# Minibinder variants against an XRE family regulator

The target was an XRE family transcriptional regulator from Acetobacteraceae.

Target sequence: MTQNITGRPIASMRSILADAVEMAGGQNAWARRTGIPQSVVSETLNERREVSESIVNALGYVTRTVCIPMKGQNHA

Starting minibinder: SLESEGEEVYTFIFPADAPPELVEQIGVPEESPYGLVVRAEEVMRKYGLKSPEELREFYRRVLRELGVSEEEVEEFLRALAAAQ

In silico complex, binder last:
């Protein structure tokens, strides 16, 4: 069983990033404002890199891990 | 024989300004300040939920209010049911 990667907002983080970059006036402008390297922004938008937590945070979101204990449930 | 898998782990992305009392309805921070652990029996007791169906509907409401997509809500609810 692979770890579930659900929990994303309705709009994809890449779409939200693309809109934010456009509103800032380009990748370099957004990267400068947020402190995230422009190459990371570019690679994220081109799907060469997964959306990092730093980008998620810079877009105004937080990442939260939720654990569901499975111990003692379906094994008896 | 028994096999311990331990847990299912979900990573949710919330708006940074989500109400903390809503986030806290999901679970308790037990082993990490960055994580929440679902304690189904404690949640049912705390919020007066009397059945697994009421628990699932409770979480559906909470996760929807936090902006979690319907697909991800249903995935979480399936894991919750399997953990019972």
């Amino acid at each position: 069983m692979t770890q579930n990667i659900t929990g994303r907002p309705i709009a994809s983080m890449r779409s939200i990033l693309a809109d934010a970059v456009e509103m800032a006036g380009g990748q370099n402008a957004w990267a400068r404002r947020t402190g995230i390297p422009q190459s990371v922004v570019s690679e994220t938008l081109n799907e060469r890199r997964e959306v990092s937590e730093s980008i998620v945070n810079a877009l105004g979101y937080v990442t939260r891990t939720v654990c569901i204990p499975m111990k003692g449930q379906n094994h008896a | 024989s028994l096999e311990s898998e331990g847990e299912e782990v979900y990573t949710f992305i919330f708006p940074a300004d989500a109400p903390p009392e809503l986030v806290e309805q999901i679970g308790v921070p037990e082993e990490s300040p960055y994580g929440l652990v679902v304690r189904a029996e404690e949640v049912m007791r705390k919020y007066g939920l009397k059945s697994p169906e009421e628990l699932r509907e409770f979480y559906r409401r909470v996760l929807r209010e936090l902006g979690v997509s319907e697909e991800e809500v249903e995935e979480f609810l399936r894991a919750l049911a399997a953990a019972q």

Every structure and binding effect described here was computed, not measured.

## The paired strands and the neighboring loop

The first variant, E8K + I13A, left predicted binding about the same. Binder K8 kept the backbone hydrogen bond to target I68 and still lay against target M70. Alanine at 13 touched target M13 and Y61 but no longer reached target P9 or V56. The starting design remained the reference, the best so far and the basis for the next variant.

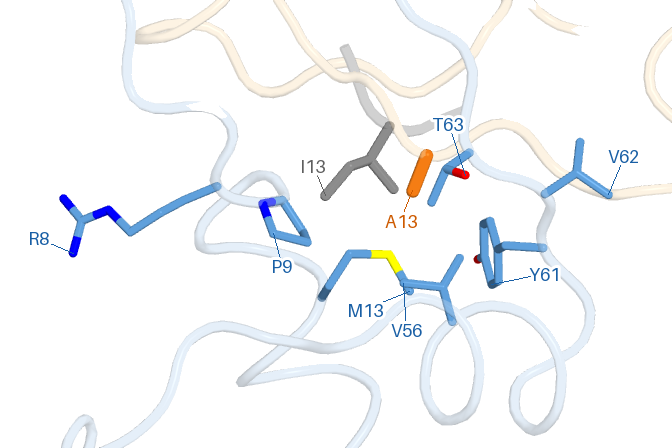
I13A near target M13, V56 and Y61, with the old side chain gray, the new one orange and target residues blue. The close-ups each come from a single predicted structure, whose polar contacts are dashed; the text goes by what most predictions agree on, which may be fewer bonds.

E7Y + L36I came out ahead in the prediction and became the reference. Glutamate at 7 had touched only target C67, whereas tyrosine also reached target P69, and aromatic rings often sit well against proline. Binder I36 kept the backbone bonds to target T65 and C67 but gave up leucine's contacts with target R64 and V66.

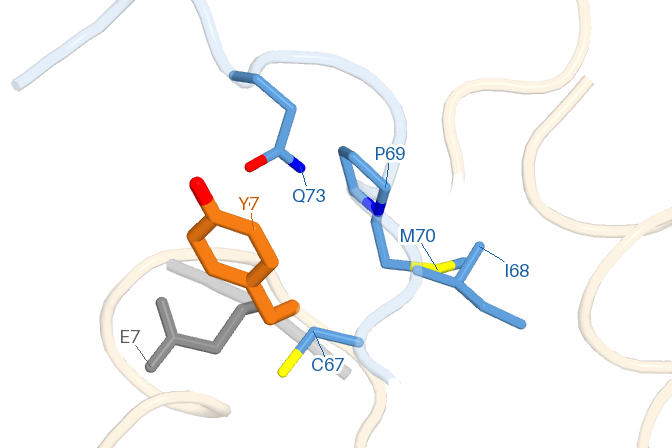
E7Y beside target C67 and P69.

F12D + I36Y brought a large predicted loss. The binder could not be placed reliably, leaving no new contacts to interpret. Its F12 had rested against target V66, a hydrophobic neighbor that would probably suit a charged aspartate poorly, though either mutation could have contributed.

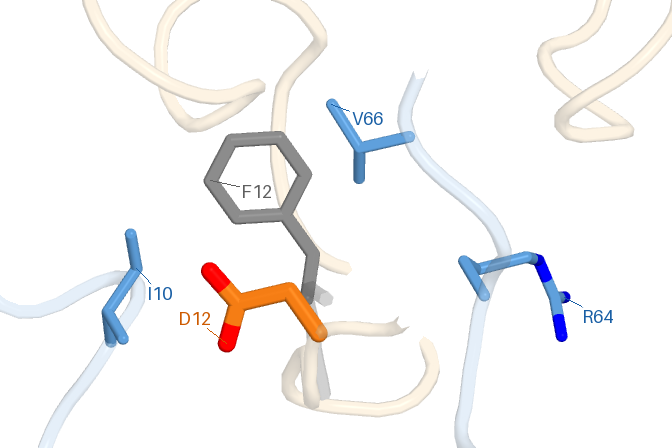
F12D near target R64 and V66.

With Y7F + A16I, predicted binding held level and the reference stayed. Phenylalanine at 7 still met target C67 and P69, suggesting that the hydroxyl was dispensable. Isoleucine at 16 added packing against target G60 and V62, with no evident benefit.

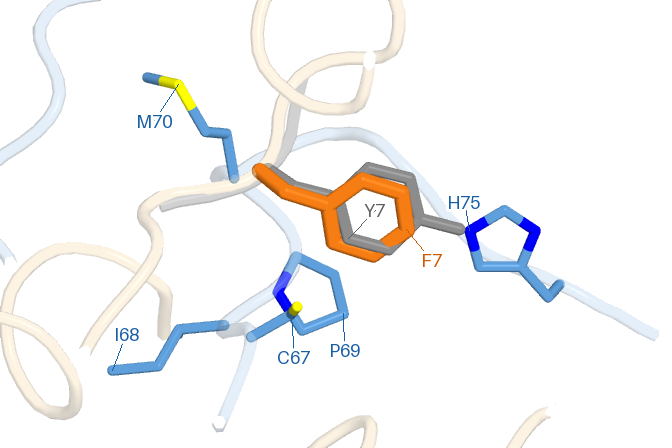
Y7F beside target C67 and P69, with the old binder laid onto the new pose.

Y10Q + E65W fell far behind in the prediction, with no dependable model of the complex. Binder Y10 had leaned on target I68, while binder E65 had no lasting target contact. Losing the ring is a plausible cause, but the bulky tryptophan might also have disturbed its own helix.

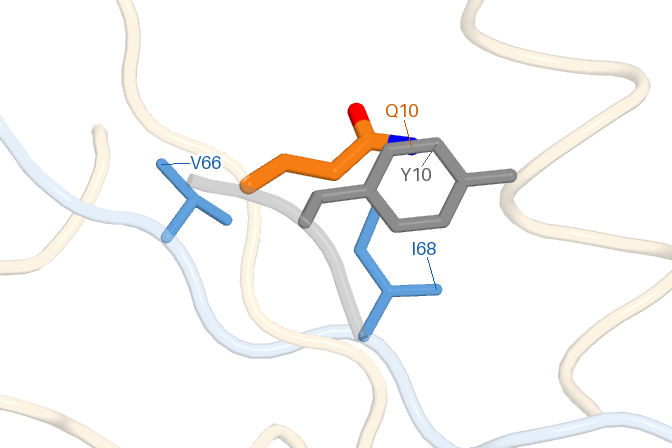
Y10Q near target V66 and I68.

Predicted binding was stronger for E8K + F14I, and both mutations were carried forward. Position 8 again kept its contacts. Isoleucine at 14 retained the backbone bond to target V62 and the contact with target R64, but its side chain no longer met that valine. These contacts did not explain the gain.

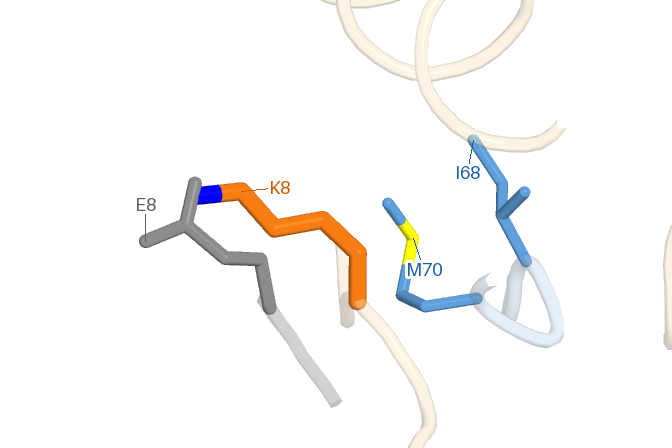
E8K beside target I68 and M70.

Y7E + E65A had a negative predicted effect. Returning to glutamate at 7 surrendered the ring's contacts with target I68 and P69, leaving only target C67. Position 65 had no steady hold on the target before or after, making the missing ring the likelier cause.

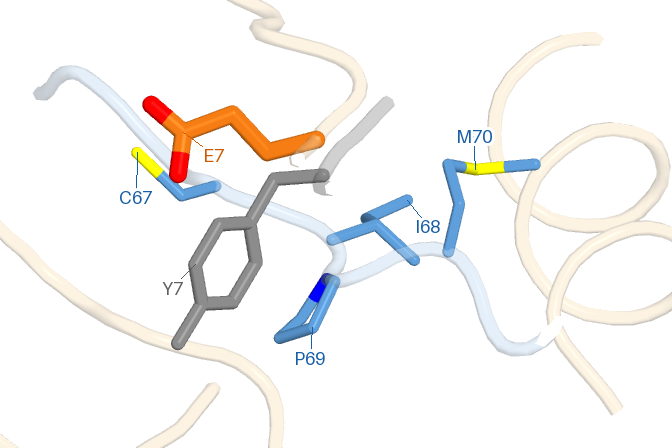
Y7E near target C67, I68 and P69.

## Around target V66, I68 and G60

Y10F + I26L produced a predicted gain and became the reference. Phenylalanine kept tyrosine's backbone bond to target V66 and its contact with target I68, while leucine at 26 only grazed target V66, where isoleucine had packed. Elsewhere, binder I14 and I36 picked up target V62 and V66 respectively, and binder P15 switched from target Y61 to I10. A less polar ring may suit this hydrophobic patch, but neither mutation was tested alone.

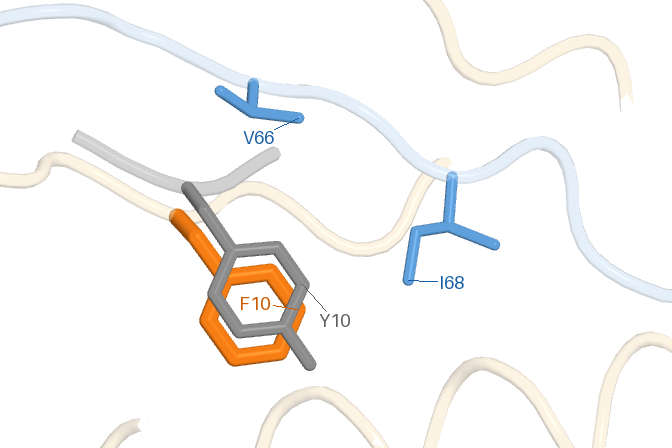
Y10F beside target V66 and I68.

A16S + A79S made no clear difference to the prediction and was not kept. Serine at 16 added a hydrogen bond to the backbone of target G60, perhaps merely replacing one to water. Position 79 stayed at the fringe of target I68 and M70.

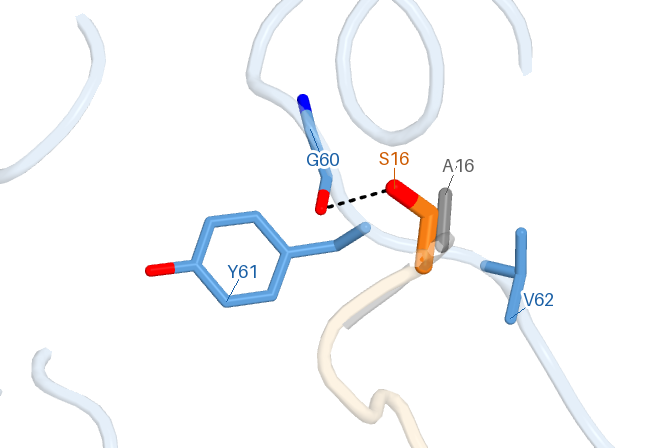
A16S near target G60 and Y61.

V38A + L66K made predicted binding much weaker. Alanine at 38 kept the backbone bond to target C67 but lost valine's contact with target I68, while position 66 still only brushed target I10. The binder shifted, and its I36 and G67 lost their backbone bonds to target T65 and I10 respectively. Valine may have braced the loop, although the new lysine could also have unsettled the fold.

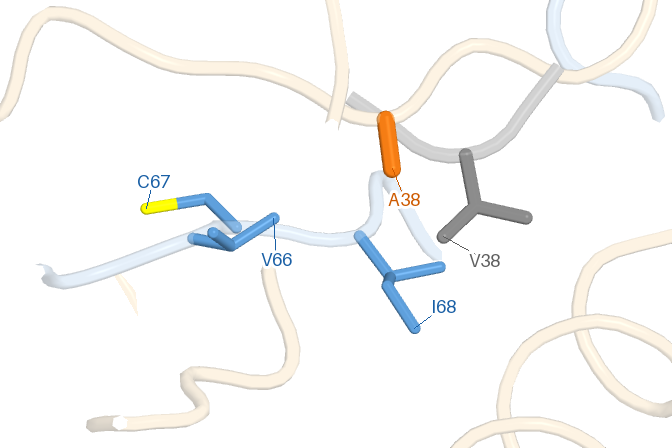
V38A near target V66, C67 and I68.

## Near target Y61 and V62, and along the strand

I14L + I36Y came out behind in the prediction. Both positions kept their backbone bonds, but the side chain at 14 lost target V62 and the one at 36 lost target V66. Isoleucine, which branches close to the backbone, may fit these spots better.

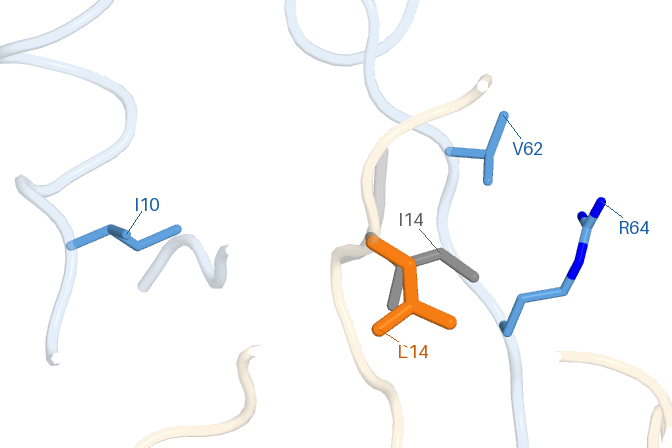
I14L beside target V62 and R64.

The predicted effect of I13F + P15L was negative. Phenylalanine at 13 met target M13, V56 and Y61, just as isoleucine had. Leucine at 15 touched target Y61 instead of I10, and binder G67 lost its bond to target I10. Either added bulk or the removal of a rigid proline could have loosened this end.

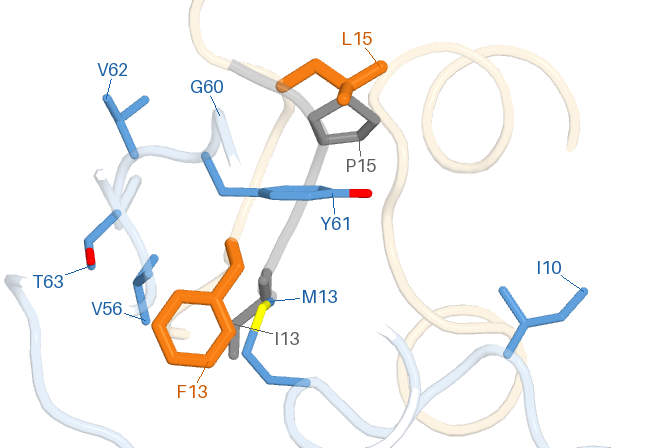
I13F and P15L among target I10, M13, V56 and Y61.

For Y7T + I14L, the predicted loss was large. Threonine fell short of target P69, leucine again lost side-chain contact with target V62, and the binder moved on the target. The other I14L variant had suffered less, which suggests that removing the ring at 7 added to the cost.

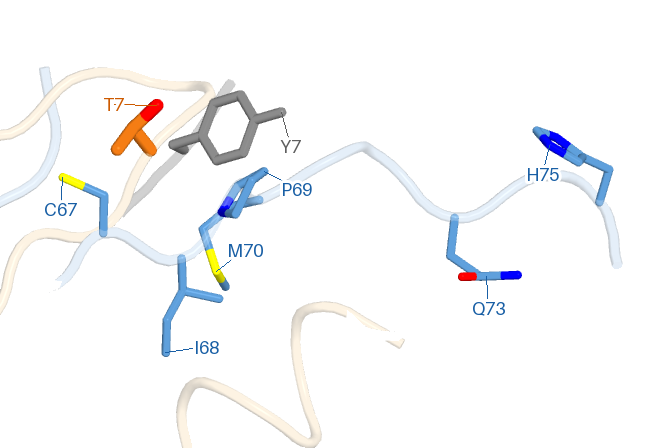
Y7T near target C67 and P69.

## The flanking loops and the central strand

L26E + I36V finished far behind the reference in the prediction. Glutamate at 26 lost leucine's faint touch on target V66, and the shorter valine at 36 also let go of that residue while keeping its backbone bonds. Binder I13 and V38 lost target V56 and I68 respectively. Adding charge while trimming hydrophobic surface probably disrupted the packing here.

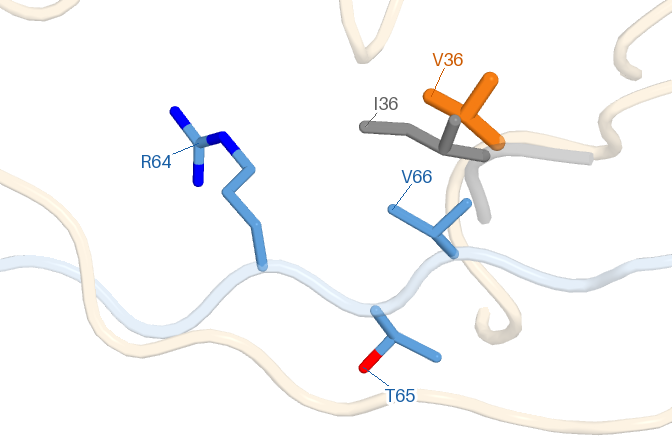
I36V beside target R64, T65 and V66.

E5L + G67Y weakened predicted binding. Position 5 still bonded to target Q73 through its backbone. Tyrosine at 67, however, lost glycine's backbone bond to target I10 and only skimmed target R8. Glycine can adopt backbone shapes that other residues resist, and this loop may need that freedom.

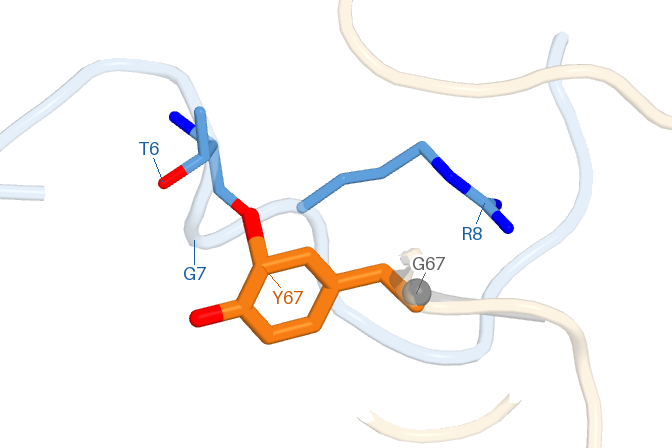
G67Y near target T6, G7 and R8, with the old binder laid onto the new pose.

I36F + L66Y gave a predicted loss. Like tyrosine before it, phenylalanine at 36 kept the backbone bonds but missed target V66. Tyrosine at 66 lost leucine's slight contact with target I10, and binder P15 and G67 parted from that residue too. Either ring may have been an awkward fit.

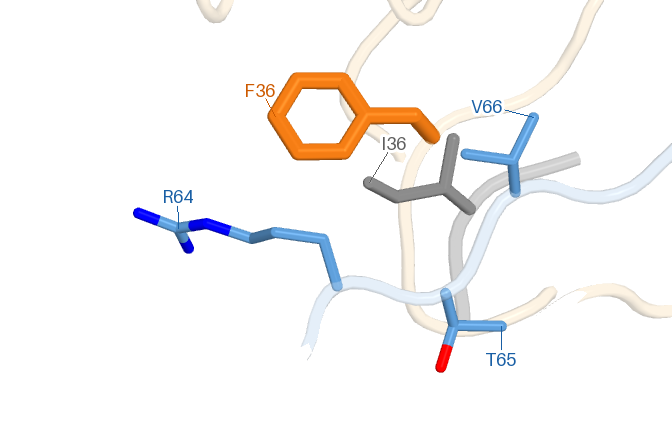
I36F near target R64, T65 and V66.

With Y7W + F12E, predicted binding was far weaker. Tryptophan kept target C67 and P69 and added target I68, while glutamate at 12 still bonded to target R64 and touched target V66. Yet the binder shifted, and its P15 and G67 lost target I10. A charge against target V66 is the likelier culprit, consistent with the F12D variant, though neither acidic mutation was isolated.

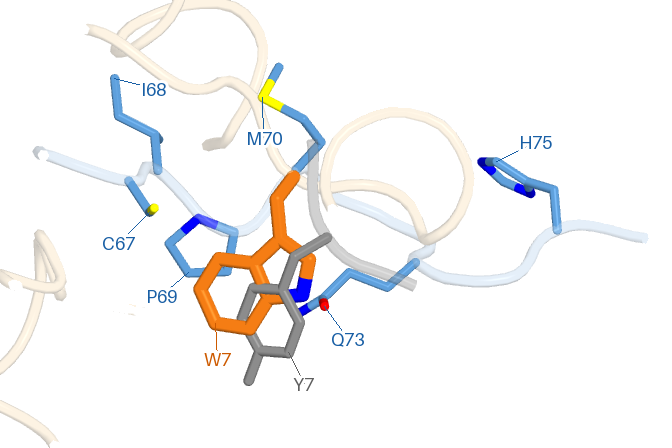
Y7W beside target C67, I68 and P69.

## What this target wants from a binder

The best design overall carried E7Y + E8K + Y10F + F14I + I26L + L36I and came out far ahead of the start in the prediction, with a confidently modelled interface.

Final sequence: SLESEGYKVFTFIIPADAPPELVEQLGVPEESPYGIVVRAEEVMRKYGLKSPEELREFYRRVLRELGVSEEEVEEFLRALAAAQ

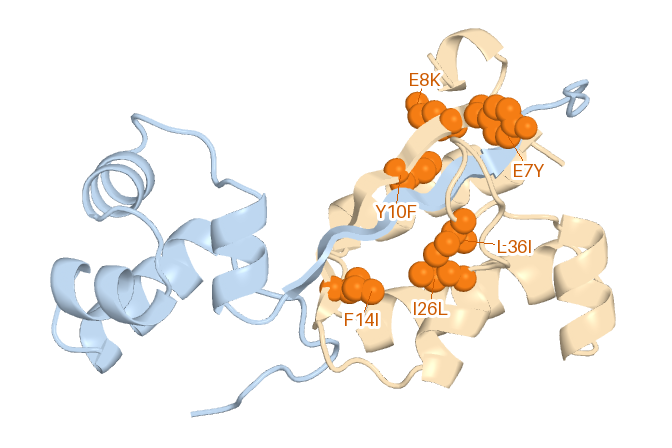
The whole final complex, with the target pale blue, the binder pale orange and side chains that differ from the start as orange spheres.

The predictions favor a binder that holds the target's strand by its backbone. Binder positions 6 to 16 paired with target M70 through G60, while binder positions 36 and 38 bonded to target T65 and C67.

On that frame, they favor an aromatic ring at binder position 7 against target P69, and phenylalanines at 10 and 12 against target I68 and V66. Compact, branched side chains suit the nearby sites: isoleucine at 14 and 36, and valine at 38. They also favor keeping binder position 26 hydrophobic, and binder P15 and G67 beside target I10. Binder positions 8 and 16 appeared more tolerant.

Because mutations came in pairs, these preferences are inferences. The predictions argue against acidic residues at binder positions 12 and 26, removing the rings at 7 and 10, shrinking 36 or 38, and placing bulky rings at 36 or 67.